Interviewer: The target is an antitoxin Xre/MbcA/ParS-like toxin-binding domain-containing protein from Gammaproteobacteria.

Target sequence: MRPDFLNVVTLGKLNTHSNPMAEIAAAQIGITTAGLRAFSTLMHWEMGVIAKALGTTERTLLRNKEKPLNKQISENALEVARLSSFGAAYFGDIDNWNTWLDTPNVQFDNQPPRSMMNSIRGRELIRRVINGLQYGFTA

Starting minibinder: QETPFDYYSMALMALLRSKMEALEAQGLGPEADNPEYRALATQYRFALVFLERGRRERREAAQQ

Here is the predicted structure of the unmutated complex.
């Protein structure tokens, strides 16, 4: 069964069957800190780790706990959750996904792949490497 | 016969193995608890997963 971390991070508002317009709307409304904590707890990530993955700080995430997160942070959260659903499914479980993310990797210039999660191109590289590095290296 | 997908995984595994052998020659192999060696070994294990999955998926597709 493929994990559905979009459902977790949105506290049930999205799932694998949601259309792109629903994802856009969820990002505009904003992801909550509660949704991020649910996702981070499931992934065994500290809040500092999730903040770094989202390109922000733990202080920023917790500054206004009662308000939805801004659009950019929310979009990043949806993308990280989507990538993690893909990664956990590919590696078989969350522990293997975390191990791979944290292991320095020759395909990432000897950096852990996790360090690339805070950028669009970094997340694209992670997805490409997991898909078996096809045609992206031969061009 | 191997496919183009197999070549990339096998080339990665060969590179990783070569680096591990260099460390072994310096006494920094598995018995030395060397972090660089452990990272290479972990990458090698996952590269093998990529290779085995690709072969299985192509075998299953060929049977449909």

The structures and outcomes discussed here are a model's predictions, plausible but unconfirmed by experiment.

How does Leu12Met, in the binder's first helix, fare?

Designer: It scores far below the starting design, which remains the parent, meaning the best design so far. Leu12 rests against the target's Gln107, whereas with methionine the binder has no reliable placement. Both side chains are hydrophobic, so leucine's compact, branched shape may be what matters.

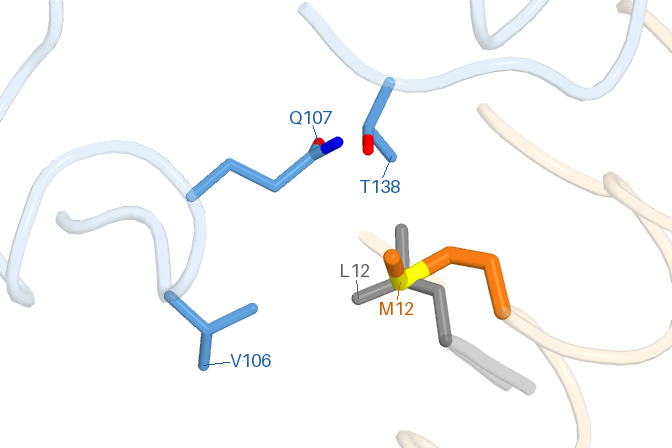
Leu12Met, with the old side chain in gray, the new one in orange, and target residues Val106, Gln107 and Thr138 in blue. Only one of the repeated predictions is pictured each time, with dashes for its possible hydrogen bonds; a bond that most other predictions lack is treated as absent in the text.

Interviewer: What about Phe46Asp, in the second helix?

Designer: That design scores far below the parent. Phe46 nestles among the target's Phe91, Asn96, Thr99 and Trp100, and with aspartate no dependable binding arrangement emerges. A short, charged side chain probably leaves this partly aromatic patch unfilled and is costly to bury.

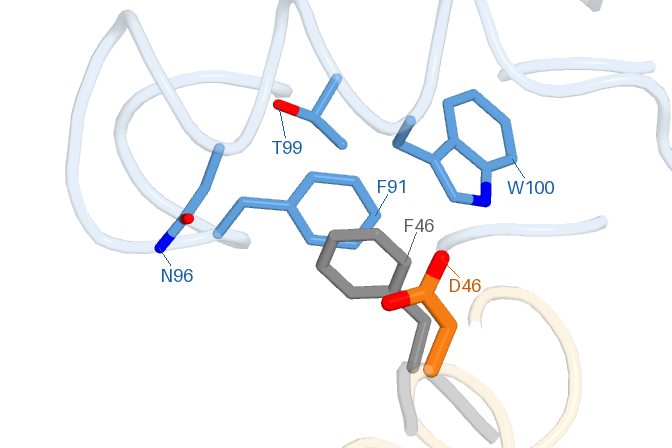
Phe46Asp laid onto the parent's pose, with target residues Phe91, Asn96, Thr99 and Trp100.

Interviewer: And Lys19Arg, in the first helix?

Designer: It scores about level with the parent, so lysine stays. Either residue lies against the target's Val106. Both carry a positive charge on a long hydrocarbon stem, and that stem is presumably what suits the nonpolar valine.

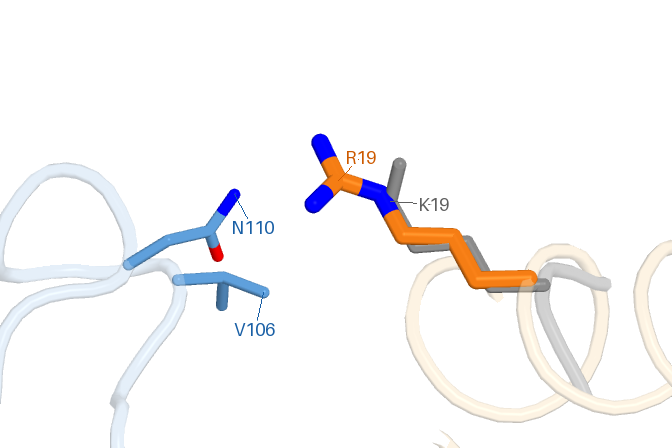
Lys19Arg beside target residues Val106 and Asn110.

Interviewer: What happens with Leu40Val/Phe46Tyr, both in the second helix?

Designer: The pair scores far below the parent. Leu40 only grazes the target's Val106, while Phe46 fills the patch around the target's Phe91 and Trp100. With both replaced, the binder's position is uncertain. Tyrosine's hydroxyl may be hard to accommodate, and valine is less comfortable in a helix than leucine, but the two effects cannot be separated.

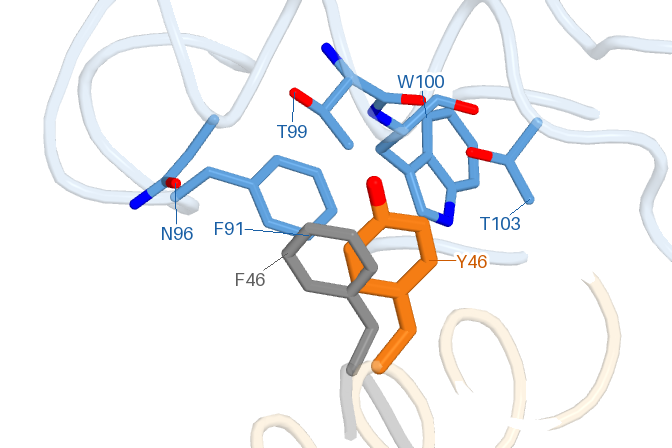
Phe46Tyr laid onto the parent's pose, with target residues Phe91, Asn96, Thr99, Trp100 and Thr103.

Interviewer: How about Arg45Asn, on the same helix?

Designer: This one scores roughly even with the parent and is not carried forward. Arg45 just brushes the target's Thr99, and asparagine makes no consistent contact. Neither arginine's reach nor its charge seems important here.

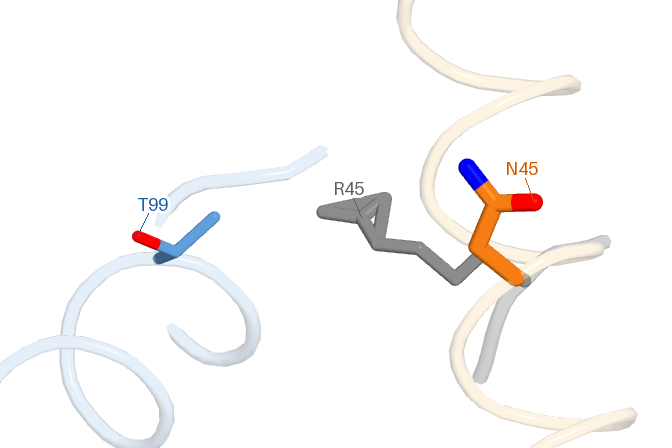
Arg45Asn with target residue Thr99.

Interviewer: Where does Ala39Ser/Phe50Leu, also in the second helix, land?

Designer: Below the parent. Ala39 sits against the target's Pro104, and Phe50 against its Tyr90, Phe91, Val129 and Ile130. The new design does not dock convincingly. Serine adds polarity at a nonpolar contact and leucine gives up an aromatic face, so either could be responsible.

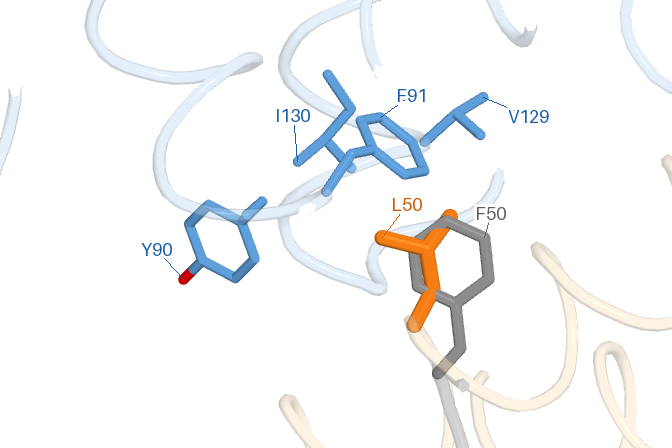
Phe50Leu with target residues Tyr90, Phe91, Val129 and Ile130.

Interviewer: What does Leu16Gly do in the first helix?

Designer: It scores far below the parent. Leu16 covers the target's Val106, and without it the model cannot place the binder with confidence. Glycine removes the hydrophobic side chain and tends to loosen the middle of a helix, and both may contribute.

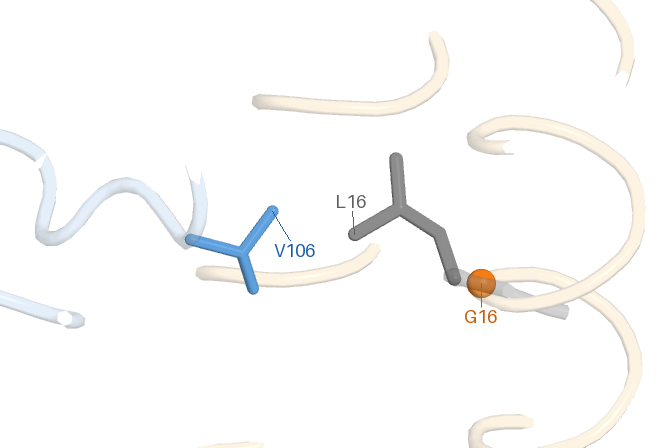
Leu16Gly next to target residue Val106.

Interviewer: And Ala39Ser by itself?

Designer: Alone, it also scores below the parent. Alanine's contact with the target's Pro104 gives way to an uncertain placement, perhaps because a methyl group suits the proline ring better than a hydroxyl does. Serine is therefore enough to cause a loss, which leaves the effect of Phe50Leu in the earlier pair unresolved.

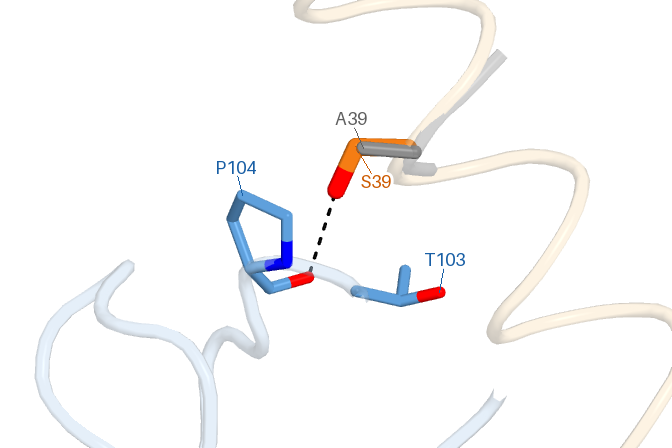
Ala39Ser with target residues Thr103 and Pro104.

Interviewer: How does Phe46Trp compare?

Designer: Tryptophan scores below the parent, though by less than aspartate does. Phenylalanine's fit against the target's Phe91 and Trp100 is not replaced by any trustworthy arrangement. Staying aromatic may count for something, but the double ring is probably too bulky.

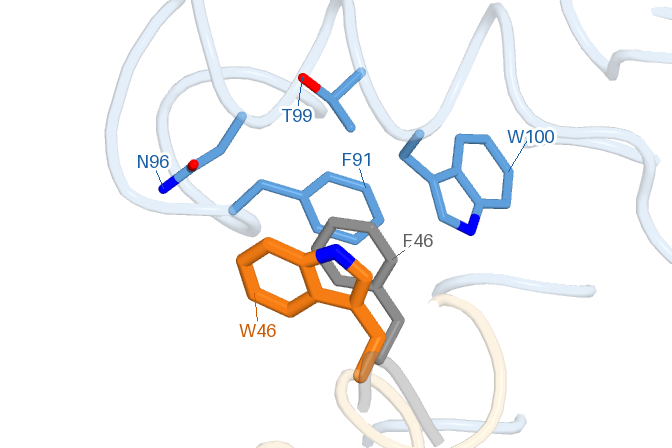
Phe46Trp among target residues Phe91, Asn96, Thr99 and Trp100.

Interviewer: And Phe46Met?

Designer: With methionine, the design scores far below the parent. The ring that meets the target's aromatic patch is gone, and the binder has no well-defined position. Hydrophobicity alone appears insufficient: the site seems to favor a flat ring of phenylalanine's size.

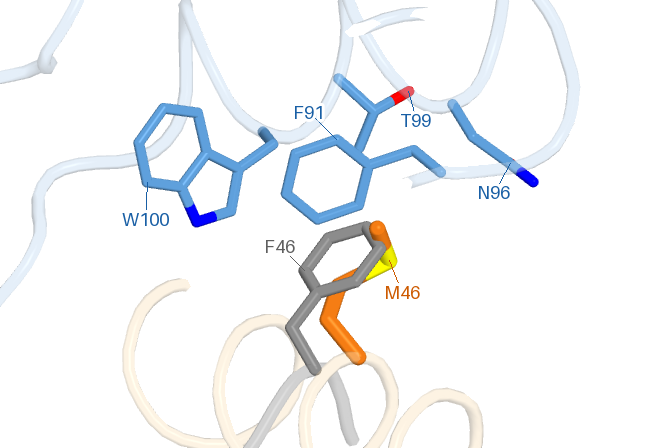
Phe46Met among target residues Phe91, Asn96, Thr99 and Trp100.

Interviewer: What comes of Gln43Met, in the second helix?

Designer: It scores far below the parent. Gln43 hydrogen-bonds to the backbone of the target's Pro104 and Val106 and lies against Asn105 in the same loop. Methionine is similar in length but has no amide to make those bonds, which likely explains why this design finds no secure placement.

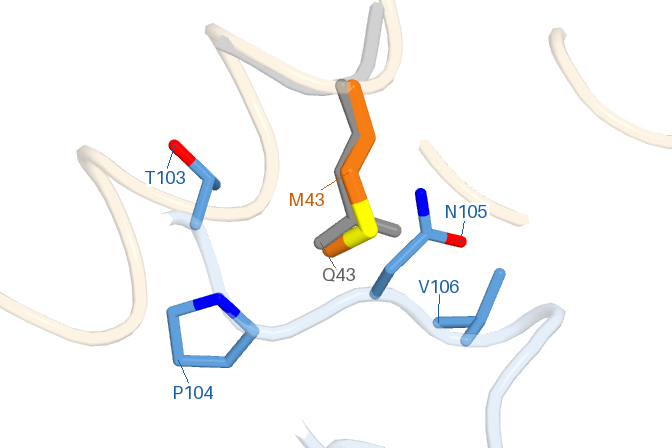
Gln43Met laid onto the parent's pose, with target residues Thr103, Pro104, Asn105 and Val106.

Interviewer: What about Val49Met, further along that helix?

Designer: This design scores far above the parent and takes its place. Val49 has no lasting contact with the target, whereas methionine reaches the target's Phe91. Its longer, flexible side chain probably extends the hydrophobic interface over that ring. The binder's Arg53 also gains a hydrogen bond to the target's Gln134, so part of the benefit may be indirect.

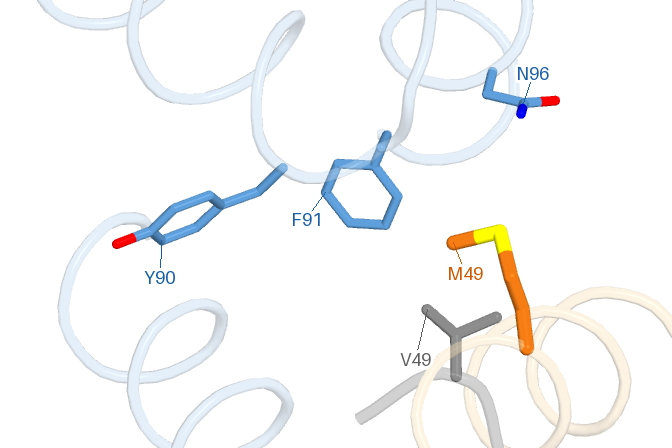
Val49Met with target residues Tyr90, Phe91 and Asn96.

Interviewer: With Met49 in the binder, how does the neighboring Phe50Tyr do?

Designer: It scores far below the new parent. In that parent, Phe50 touches the target's Tyr90, Phe91, Leu133 and Gln134. Tyrosine keeps only Tyr90, and the bond from the binder's Arg53 to the target's Gln134 disappears. The added hydroxyl may keep the ring from settling into this largely hydrophobic site.

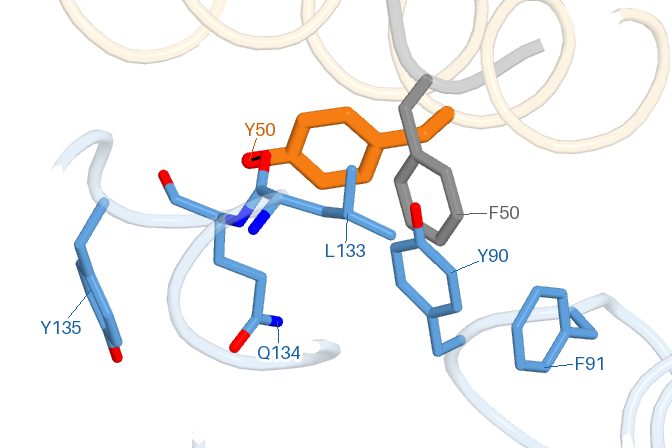
Phe50Tyr with target residues Tyr90, Phe91, Leu133, Gln134 and Tyr135.

Interviewer: And Tyr8Asn/Met49Trp, one replacement in each helix?

Designer: Together they score below the parent. There, the binder's Tyr8 hydrogen-bonds to the target's Gln107 and lies over its Gly132, Leu133 and Gly136. Asparagine instead meets the target's Tyr135 and Gly136. Tryptophan only skims the target's Tyr90 and Phe91, losing methionine's closer fit on Phe91.

The binder also shifts. Its Pro4 backbone bonds to the target's Gln107, its Phe5 meets the target's Leu125, and its Asp6 forms a salt bridge with the target's Arg128, while its Arg53 loses the bond to the target's Gln134. The new contacts apparently do not repay the losses, though neither replacement can be singled out.

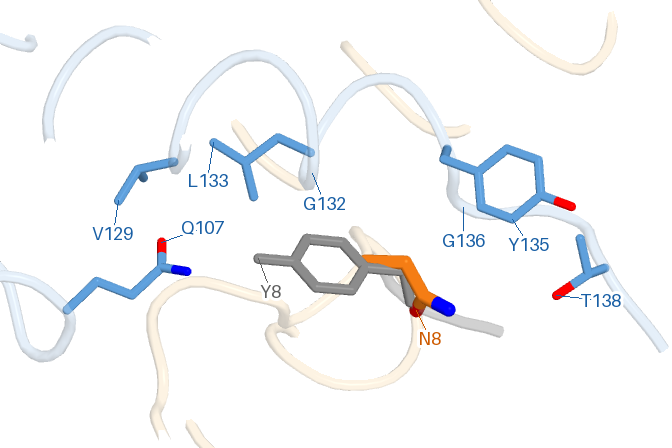
Tyr8Asn with target residues including Gln107, Gly132, Leu133, Tyr135 and Gly136.

Interviewer: How does Phe5Gly/Thr42Ile fare, again one in each helix?

Designer: It scores above the parent, and both replacements carry forward. Phe5 leans on the target's Tyr135, whereas glycine makes a backbone-to-backbone hydrogen bond with that residue. Ile42 contacts the target's Thr103, just as Thr42 does. Removing the ring may allow a closer approach, and isoleucine offers more nonpolar surface, but the gain could come from either or both.

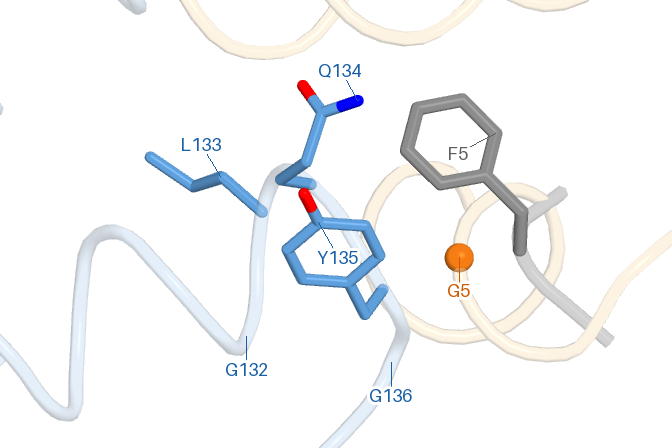
Phe5Gly with target residues Gly132 through Gly136.

Interviewer: What does Gly5Ala do on that parent?

Designer: Alanine scores above it and is kept. Glycine's backbone hydrogen bond gives way to packing against the same target residue, Tyr135. A methyl group may supply some contact without phenylalanine's bulk, and alanine's preference for helices may steady the start of the binder's first helix.

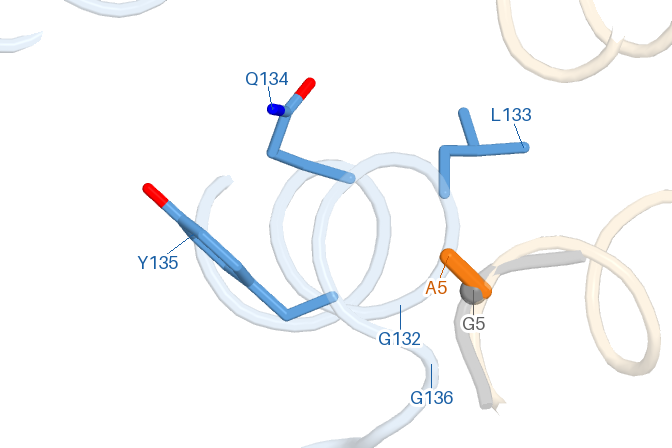
Gly5Ala with target residues Gly132 through Gly136.

Interviewer: Which design is best overall?

Designer: That last one, which scores far above the start and has a confidently predicted interface. Relative to the starting sequence, it carries Phe5Ala/Thr42Ile/Val49Met.

Final sequence: QETPADYYSMALMALLRSKMEALEAQGLGPEADNPEYRALAIQYRFALMFLERGRRERREAAQQ

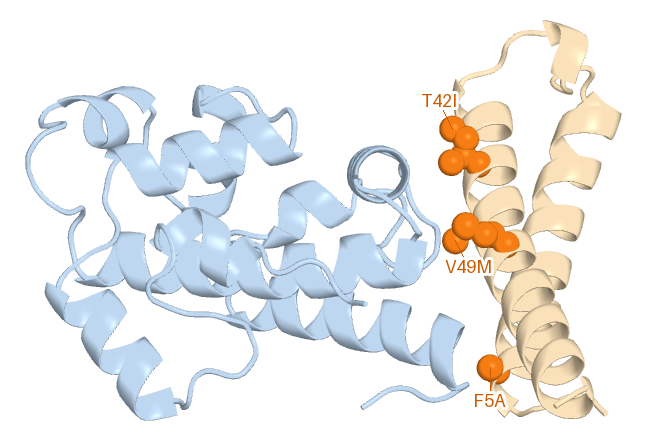
The final complex, with the target in pale blue, the binder in pale orange, and the changed side chains Ala5, Ile42 and Met49 as orange spheres.

Interviewer: So what does this target want from a binder?

Designer: The predictions favor a hydrophobic cluster on the binder's second helix, with Phe46, Met49 and Phe50 gathered around the target's Phe91. Position 46 does best with phenylalanine, position 50 prefers a ring without a hydroxyl, and position 49 benefits from a flexible side chain long enough to reach the target.

Along the target's loop from Thr103 to Gln107, they favor the binder's Gln43 amide bonding to the backbone, surrounded by nonpolar contacts from its Leu12, Leu16 and small Ala39. Binder position 19 accepts lysine or arginine, and isoleucine fits at 42, although its own contribution is not isolated.

The best design also uses Tyr8 to hydrogen-bond to the target's Gln107, and Arg53 to link the target's Tyr90 backbone with its Gln134. Beside the target's Tyr135, alanine is favored over glycine at binder position 5, while position 45, at the edge of the interface, tolerates asparagine.

For predicted binding, the things to avoid are charge, extra bulk or loss of the ring at 46, a hydroxyl at 39 or 50, methionine at 12 or 43, and glycine at 16. At these positions, even a chemically similar replacement can cost a great deal.